Biochemist: The target is a methyltransferase domain-containing protein from Niveispirillum, possibly just one domain of it: MSDRGKTFLDVYKSGEWGTNGEEFCSGTGSHDPTVVNCYIRGVGTFLDSLPQKPNVVDFGCGDFNVGSRLRDLCGRYIACDIVPELIAFNQRKFAGLDVEFRVLNAFEEDVPEGDVLFVRQVLQHMSNADILRLLPKFKRFKYIVFTDHRPVIDQYQPNLDSETGAYTRLQRNSALSLTTYPFYLQPRHSYTLGAVFSEGGMIVTTLFQMH

The starting design is a 94-residue minibinder: MSKNLYEFLKKYLKDPEEAEKFVEEQAENFDLTDEELEKVYEKAKKIYKKMVKKYKKENGGDDDDDDDSKAIKKYGFDSVQDVIIYAIARVKLQ

This is the structural model for those sequences.
Amino acid sequence: MSDRGKTFLDVYKSGEWGTNGEEFCSGTGSHDPTVVNCYIRGVGTFLDSLPQKPNVVDFGCGDFNVGSRLRDLCGRYIACDIVPELIAFNQRKFAGLDVEFRVLNAFEEDVPEGDVLFVRQVLQHMSNADILRLLPKFKRFKYIVFTDHRPVIDQYQPNLDSETGAYTRLQRNSALSLTTYPFYLQPRHSYTLGAVFSEGGMIVTTLFQMH
Amino acid sequence: MSKNLYEFLKKYLKDPEEAEKFVEEQAENFDLTDEELEKVYEKAKKIYKKMVKKYKKENGGDDDDDDDSKAIKKYGFDSVQDVIIYAIARVKLQ
């Protein structure tokens, strides 16, 4: 298991993201009905707008509580995470659901092909250097559905760096902006699918149409 | 409904139906009254103007309306809708 995989496994085992009586829990952002329903509504509406059910890659699928609710709106669904024990847990829990669960270290291998990439509350836990290494692999998707947690203050400087791990940039009053320095993602179109208040901040889901 | 917020967003989205749908969705998502929508408009406009003014001061003062989108991107906003979402948060959490 990679060093980054061990870092996130230790977060799950310590319960730092909370517990719900299950072996793995991705925390309040994946289990609070207000947060989850807002996400499902916005992303679901987008998926329904497409001429065919898209093939989806769910990058950093976590405990799959949220992703499982979108399954029926998708074609092929590949759910990836860097933590092997989490993937094994999901394979058992969701055995009856037509989802391919895959252990993926995107720093060492390519992200699987698909039409739509889900990146829900994943990059906010990664350093700027790690994000810079991942973005070229994400840009190959026609659509990226990006969800992050932002501070609610008058003004903040985006993209202040953070260590890869359990925490986000919120403690520094910062958040990710993928289209600005140093990332400079260049989508053809951007659209906000939804937003909701949570834990003193705002969780926002943005659709990037890349090509 | 706040027509001012709709007209503000329509200027930048080009598609009137997208602007209308976005305003309606956010009013429902955040339980915004018409009075609150007007406050959101005023806050969003103020944020946007401040960023444009700062950007032009730092970068030589271009007059082009399309340059305004460059200003918001420099300060971490992906779109005008992001500015509006931030303004909503400020109105509801004040």
């Amino acid at each position: 298991m990679s060093d980054r995989g061990k870092t996130f496994l230790d977060v799950y085992k310590s319960g730092e993201w909370g517990t719900n009586g299950e072996e793995f829990c991705s925390g309040t952002g994946s289990h609070d009905p207000t947060v989850v329903n807002c996400y499902i509504r916005g992303v679901g509406t987008f998926l329904d707008s497409l001429p065919q059910k898209p093939n989806v890659v769910d990058f950093g699928c976590g405990d799959f509580n949220v992703g499982s609710r979108l399954r029926d709106l998708c074609g092929r669904y590949i759910a990836c995470d860097i933590v092997p024990e989490l993937i094994a847990f999901n394979q058992r829990k969701f055995a009856g659901l037509d989802v391919e669960f895959r252990v993926l270290n995107a720093f060492e291998e390519d992200v699987p092909e698909g039409d739509v990439l889900f990146v829900r509350q994943v990059l906010q836990h990664m350093s700027n250097a790690d994000i810079l290494r991942l973005l070229p692999k994400f840009k190959r998707f026609k659509y990226i559905v990006f969800t992050d947690h932002r501070p609610v203050i008058d003004q903040y400087q985006p993209n202040l760096d953070s260590e890869t791990g359990a925490y986000t940039r919120l403690q520094r009053n910062s958040a990710l902006s993928l289209t600005t320095y140093p990332f400079y993602l260049q989508p053809r179109h951007s659209y906000t699918l939804g937003a909701v208040f949570s834990e003193g901040g705002m969780i926002v889901t943005t659709l990037f149409q890349m090509h | 409904m706040s027509k001012n917020l709709y007209e503000f967003l329509k200027k930048y989205l080009k598609d009137p139906e997208e602007a209308e749908k976005f305003v309606e969705e956010q009013a429902e998502n955040f339980d915004l009254t018409d009075e609150e929508l007007e406050k959101v408009y005023e806050k969003a406009k103020k944020i946007y103007k401040k960023m444009v003014k700062k950007y032009k001061k730092e970068n030589g003062g271009d007059d082009d309306d399309d340059d305004d989108s460059k200003a918001i991107k420099k300060y971490g906003f992906d779109s005008v809708q992001d500015v509006i979402i931030y303004a909503i948060a400020r109105v509801k959490l004040q």

How does it sit on the target?

Structural biologist: The prediction cannot place it reliably. Every structure and binding effect we discuss is computed, not measured. Each design is made from the best so far, the incumbent, and compared with it.

Biochemist: What happens on changing the binder's phenylalanine 30 to tyrosine?

Structural biologist: Phe30, in helix 2, has no known partners while the pose is uncertain. The design scores below the start. It too lacks a reliable placement, so no contacts explain the drop.

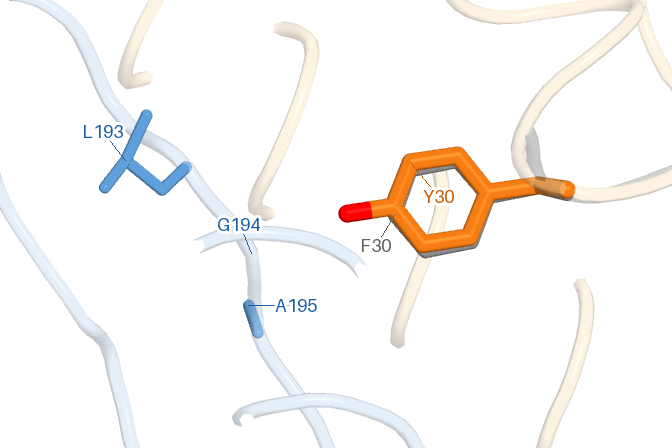
Phenylalanine 30 to tyrosine near target Leu193, Gly194 and Ala195, with the old binder laid onto the new pose; old side chains are gray, new ones orange and target residues blue. Dashes in these pictures mark polar contacts in a single prediction; some don't hold up in repeat predictions, and the text doesn't count them.

Biochemist: How about isoleucine 72 to phenylalanine with arginine 90 to leucine?

Structural biologist: These lie in helices 4 and 5, with no assignable contacts. The pair is predicted to diminish binding. The pose stays unsettled, and neither replacement can be singled out.

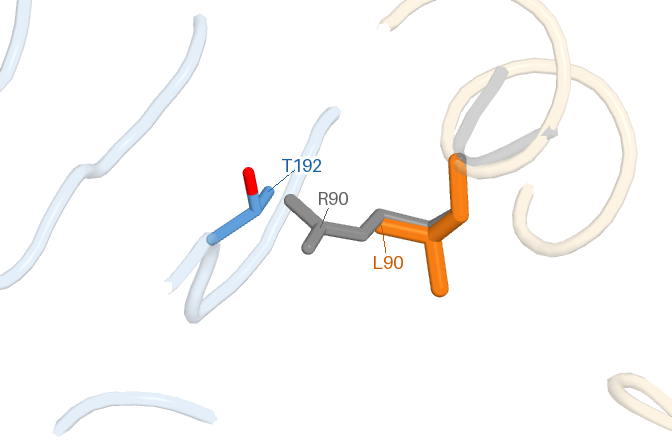
Arginine 90 to leucine near target Thr192, with the old binder laid onto the new pose.

Biochemist: And lysine 74 to asparagine with leucine 93 to methionine?

Structural biologist: Again helices 4 and 5, with partners unknown. This design comes out behind in the prediction, still without a dependable pose to say why.

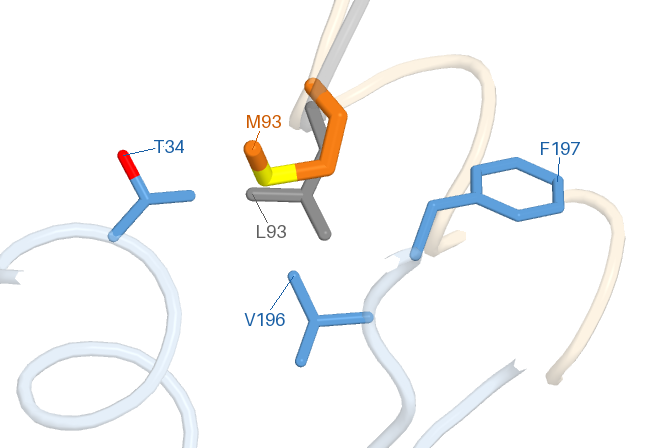
Leucine 93 to methionine near target Thr34, Val196 and Phe197, with the old binder laid onto the new pose.

Biochemist: What does lysine 73 to tyrosine do?

Structural biologist: Lys73 is in helix 4, its contacts equally uncertain. The design scores above the start and becomes the incumbent. The binder now has a credible pose, yet Tyr73 makes no lasting contact with the target. The ring may help indirectly, perhaps by steadying the binder's fold.

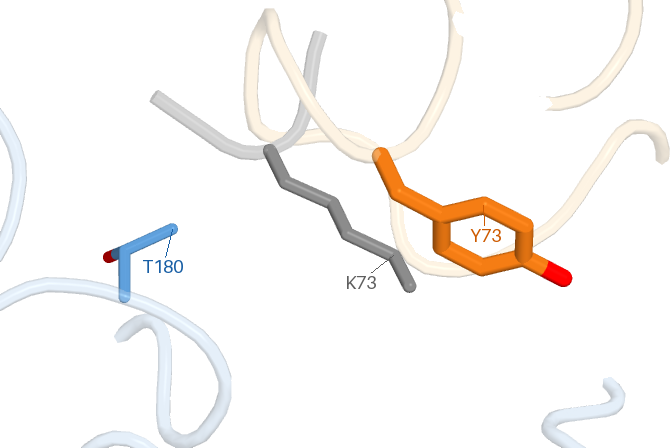
Lysine 73 to tyrosine, with target Thr180.

Biochemist: Next, aspartate 15 to asparagine?

Structural biologist: Asp15 lies in a loop and has no consistent target partner. Removing its charge is predicted to boost binding, so the replacement is kept. Asn15 has no partner either, but binder Asp78 now rests against target Thr206, suggesting an indirect effect.

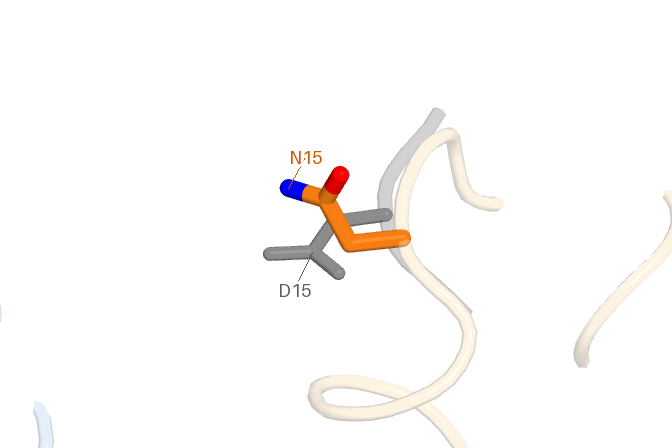
Aspartate 15 to asparagine, with no target residue near enough to draw.

Biochemist: What about isoleucine 72 to leucine?

Structural biologist: Ile72 has no stable hold on the target. Leucine scores below the incumbent. It makes no steady contact either, so the interface offers no explanation; isoleucine's shape may fit better within the binder.

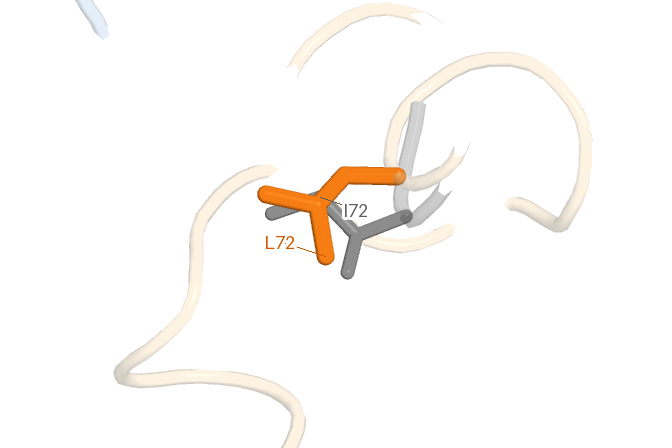
Isoleucine 72 to leucine, with no target residue close by.

Biochemist: And asparagine 59 to histidine?

Structural biologist: Asn59, in helix 3, does not engage the target. The prediction is essentially level, and the incumbent stays. Histidine also finds no partner, which probably explains the indifference.

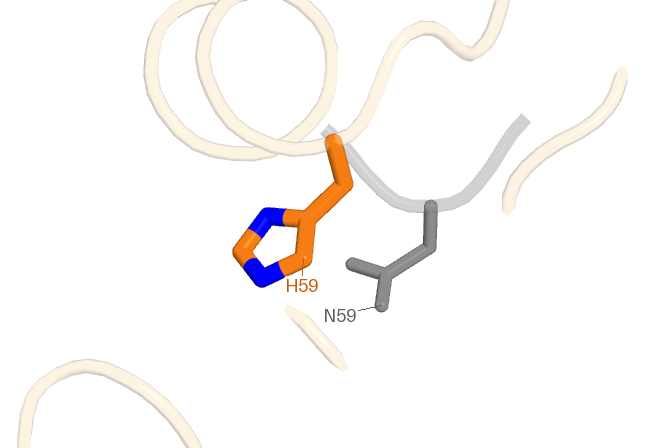
Asparagine 59 to histidine, with no target residue in range.

Biochemist: Suppose we take phenylalanine 30 to arginine?

Structural biologist: In the incumbent, Phe30 lies against target Ala195, Val196 and Phe197. The design comes out far behind in the prediction, and the binder loses its defined pose. That patch is nonpolar, so it likely suits an aromatic ring much better than a charge that needs water or a polar partner.

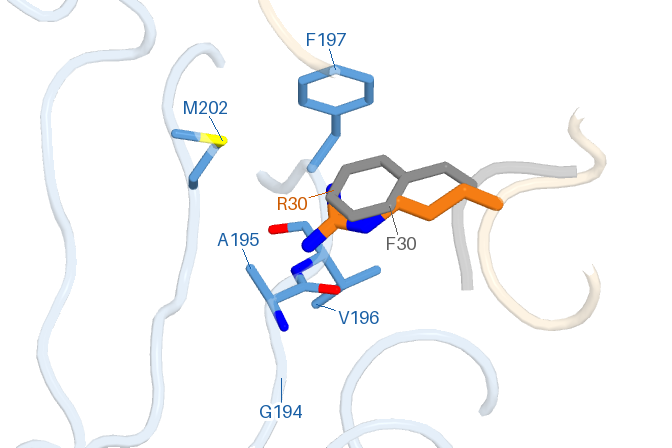
Phenylalanine 30 to arginine, laid onto the earlier design's pose, with target Gly194, Ala195, Val196, Phe197 and Met202.

Biochemist: What of methionine 51 to leucine with serine 79 to asparagine?

Structural biologist: Met51, in helix 3, has no regular target contact, while Ser79, in a loop, hydrogen-bonds to target Thr192. The design scores about even and is not kept. Leu51 remains uninvolved, and Asn79 bonds to both Ser190 and Thr192 of the target. However, binder Asp78 loses its salt bridge to target Arg150 and its packing on Thr206, so gains and losses may cancel.

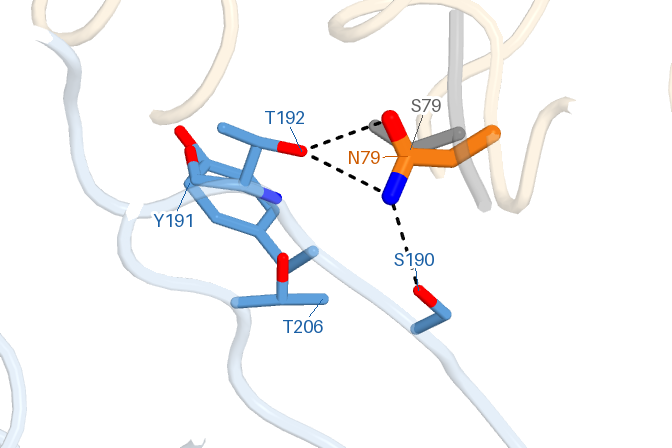
Serine 79 to asparagine, with target Ser190, Tyr191, Thr192 and Thr206.

Biochemist: How does phenylalanine 22 to histidine fare?

Structural biologist: Phe22, in helix 2, only grazes target Thr192. The replacement is predicted to diminish binding sharply, and no reliable pose survives. So light a contact hardly explains that. The larger, more hydrophobic ring may also support the binder's own packing.

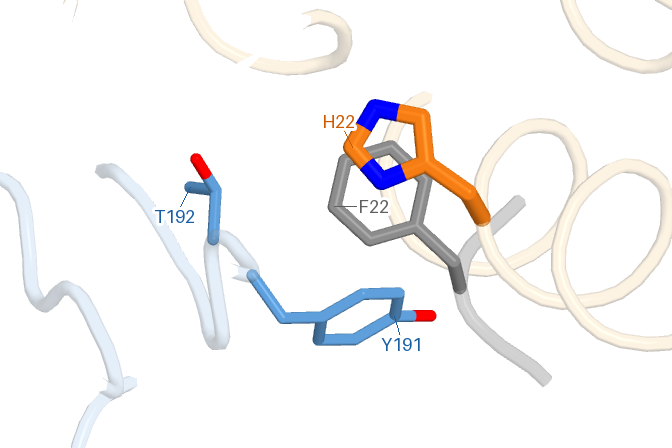
Phenylalanine 22 to histidine, with target Tyr191 and Thr192.

Biochemist: And glutamate 18 to phenylalanine?

Structural biologist: Glu18, on the same helix, just brushes target Tyr191. This design comes out ahead in the prediction and takes over as incumbent. Phe18 packs against target Thr45, and binder Phe22 now meets target Leu193. Burying nonpolar surface here seems to outweigh losses in helix 5, where Asp82 gives up its hydrogen bond to target Thr192, and Tyr86 leaves target Val152 and Ile153.

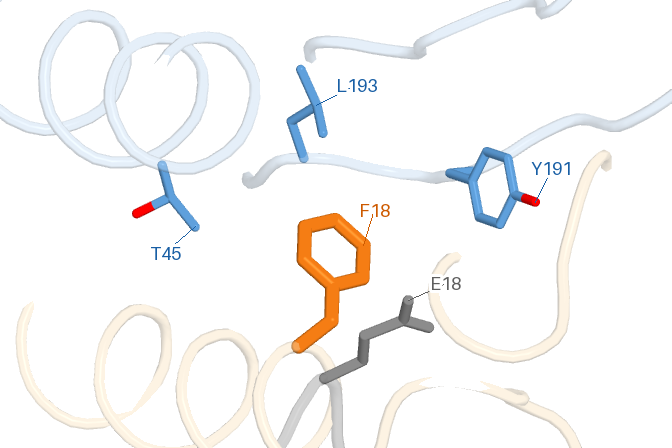
Glutamate 18 to phenylalanine, with target Thr45, Tyr191 and Leu193.

Biochemist: What about glutamate 25 to isoleucine?

Structural biologist: Glu25, further along helix 2, lies against target Arg41 and hydrogen-bonds to Thr45. The design scores below the incumbent. Ile25 still touches that arginine but cannot form the bond, and binder Glu28 loses its packing there. Binder Phe18 and Ile85 gain contacts, evidently too little to compensate. An acidic side chain probably suits the positive charge nearby.

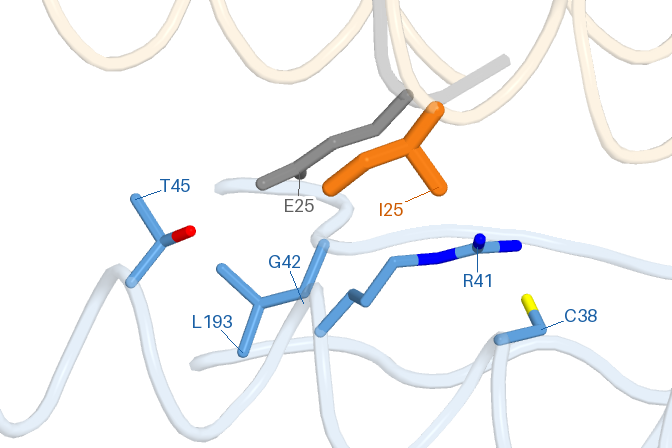
Glutamate 25 to isoleucine, with target Cys38, Arg41, Gly42, Thr45 and Leu193.

Biochemist: What does phenylalanine 30 to tyrosine do in the present incumbent?

Structural biologist: Phe30 now touches target Ala195, Val196, Phe197 and Met202. Tyrosine scores far below it, and the placement becomes uncertain. Only a hydroxyl is added, so the patch may lack room or a bonding partner for it. Poor tolerance of polar groups would fit the arginine result too.

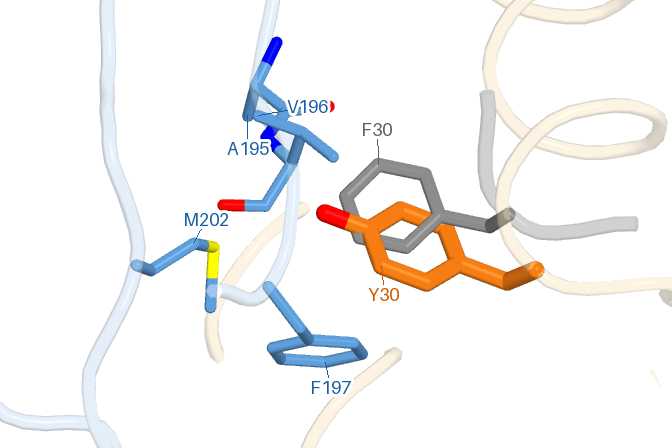
Phenylalanine 30 to tyrosine, with target Ala195, Val196, Phe197 and Met202.

Biochemist: And asparagine 29 to threonine with serine 79 to asparagine?

Structural biologist: On the target, Asn29 of helix 2 touches Cys38 and hydrogen-bonds to Arg41 and the Ala195 backbone, while Ser79 touches Tyr191 and bonds to Thr192. Predicted binding is about unchanged, so neither replacement is retained. Thr29 trades the backbone bond for packing on target Val196, and Asn79 keeps serine's contacts while adding target Ser190. With other contacts shifting both ways, this looks like an even exchange.

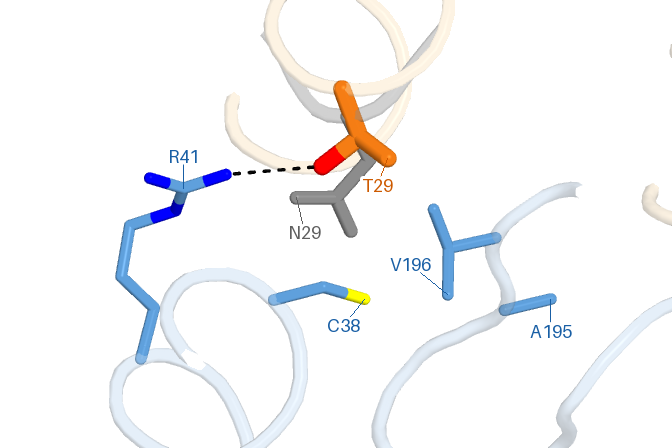
Asparagine 29 to threonine, with target Cys38, Arg41, Ala195 and Val196.

Biochemist: What about asparagine 29 to valine alone?

Structural biologist: The same contacts with target Cys38, Arg41 and Ala195 are at stake. The design scores on a par with the incumbent, which stays. Val29 forms no hydrogen bonds but nestles against target Cys38 and Val196. As with threonine, packing apparently substitutes for polar contact.

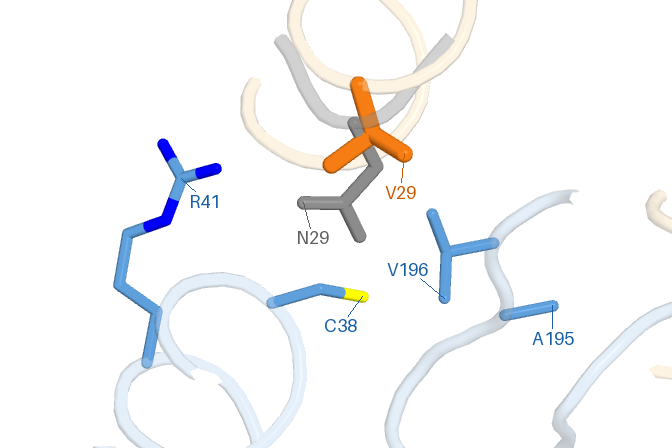
Asparagine 29 to valine, with target Cys38, Arg41, Ala195 and Val196.

Biochemist: Now glutamate 17 to phenylalanine with lysine 74 to tyrosine?

Structural biologist: Neither Glu17, in helix 2, nor Lys74 has a steady target partner. Together the replacements are predicted to boost binding, and both are carried forward. Phe17 lies on target Thr45 and Ser49, while Tyr74 makes no persistent contact. Binder Phe18 gains target Phe46 and Tyr191, and binder Lys14 reaches target His189, though Phe30 loses target Met202. Broader aromatic packing is a plausible cause, but the credit cannot be divided between the replacements.

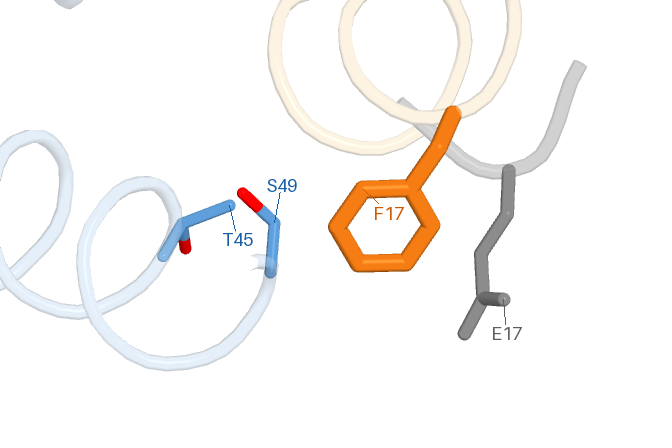
Glutamate 17 to phenylalanine, with target Thr45 and Ser49.

Biochemist: How about tyrosine 86 to glutamine?

Structural biologist: Here Tyr86, in helix 5, covers target Val152, Ile153, Asp154 and Met202. The prediction comes out roughly tied, leaving the incumbent in place. Gln86 hydrogen-bonds to the target backbone at Val152 and Asp154 and still touches Ile153. Those bonds may offset the missing ring and losses elsewhere, including binder Asp78's salt bridge to target Arg150.

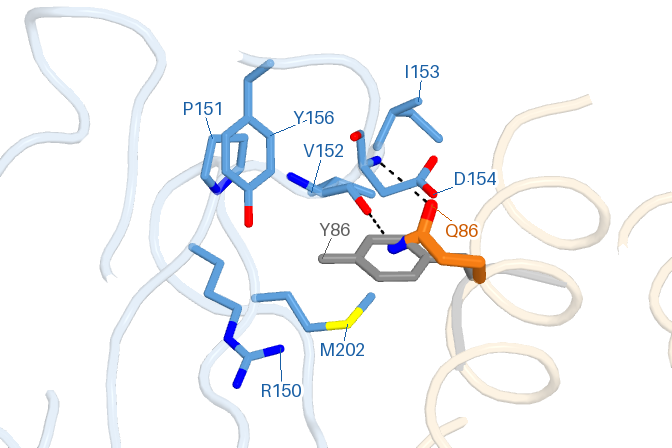
Tyrosine 86 to glutamine, with target Arg150, Pro151, Val152, Ile153, Asp154, Tyr156 and Met202.

Biochemist: And lysine 49 to aspartate?

Structural biologist: Binder Lys49, in helix 3, holds nothing on the target. Reversing its charge leaves predicted binding much the same, and the replacement is not kept. Asp49 has no partner either. Binder Phe17 and Lys14 lose their target contacts while Phe30 regains target Met202, so those particular contacts may be dispensable.

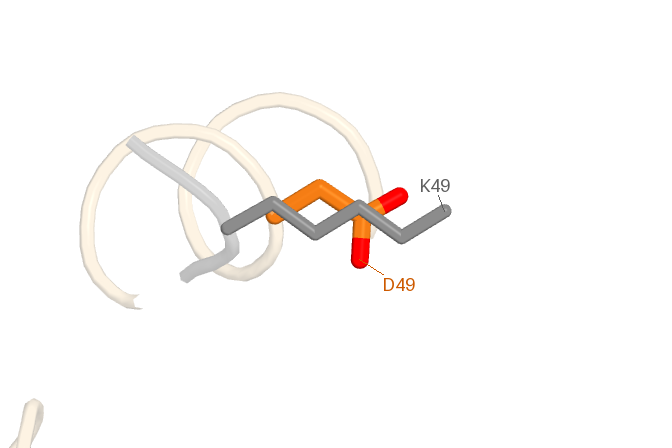
Lysine 49 to aspartate, with no target residue near enough to show.

Biochemist: Which design is best overall?

Structural biologist: The one combining Asn15, Phe17, Phe18, Tyr73 and Tyr74. It scores far above the start and has a well-defined predicted interface. Its sequence is: MSKNLYEFLKKYLKNPFFAEKFVEEQAENFDLTDEELEKVYEKAKKIYKKMVKKYKKENGGDDDDDDDSKAIYYYGFDSVQDVIIYAIARVKLQ

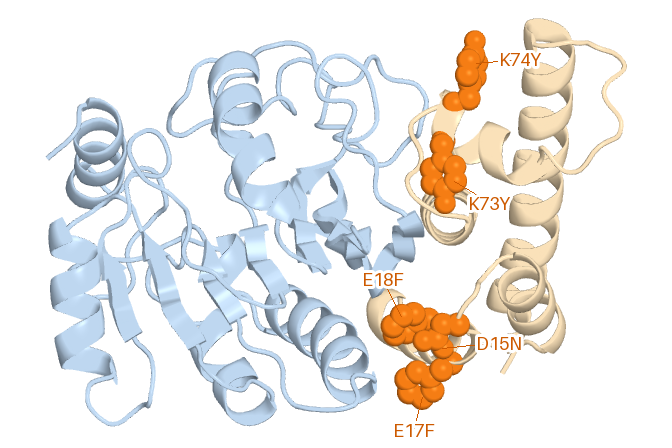
The whole final complex, with the target pale blue, the binder pale orange and side chains that differ from the start as orange spheres.

Biochemist: So what does this target want from a binder?

Structural biologist: The predictions favor a hydrophobic face on binder helix 2. Phe30 covers target Ala195, Val196 and Phe197, Phe22 meets target Thr192 and Leu193, and Phe18 fits against target Phe46, Ser49, Tyr191 and Leu207. Phe17 extends that face, with less certain benefit. Beside target Arg41 and Thr45, glutamate is preferred at binder position 25, whereas position 29 accepts asparagine, threonine or valine.

The loop before helix 5 and that helix supply the rest. In the model, binder Asp78 and Asp82 pair with target Arg150, and Arg90 with target Asp154. Binder Ile85, Ala89 and Leu93 add nonpolar packing around target Met202 and Phe197, though these roles rest on the structure rather than on individual replacements. Small hydrogen-bonding side chains fit binder position 79, and tyrosine or glutamine fits 86. Without steady target contacts, Asn15, Ile72 and Tyr73 are still favored.

The predictions argue against tyrosine or arginine at binder position 30, histidine at 22, isoleucine at 25 and leucine at 72.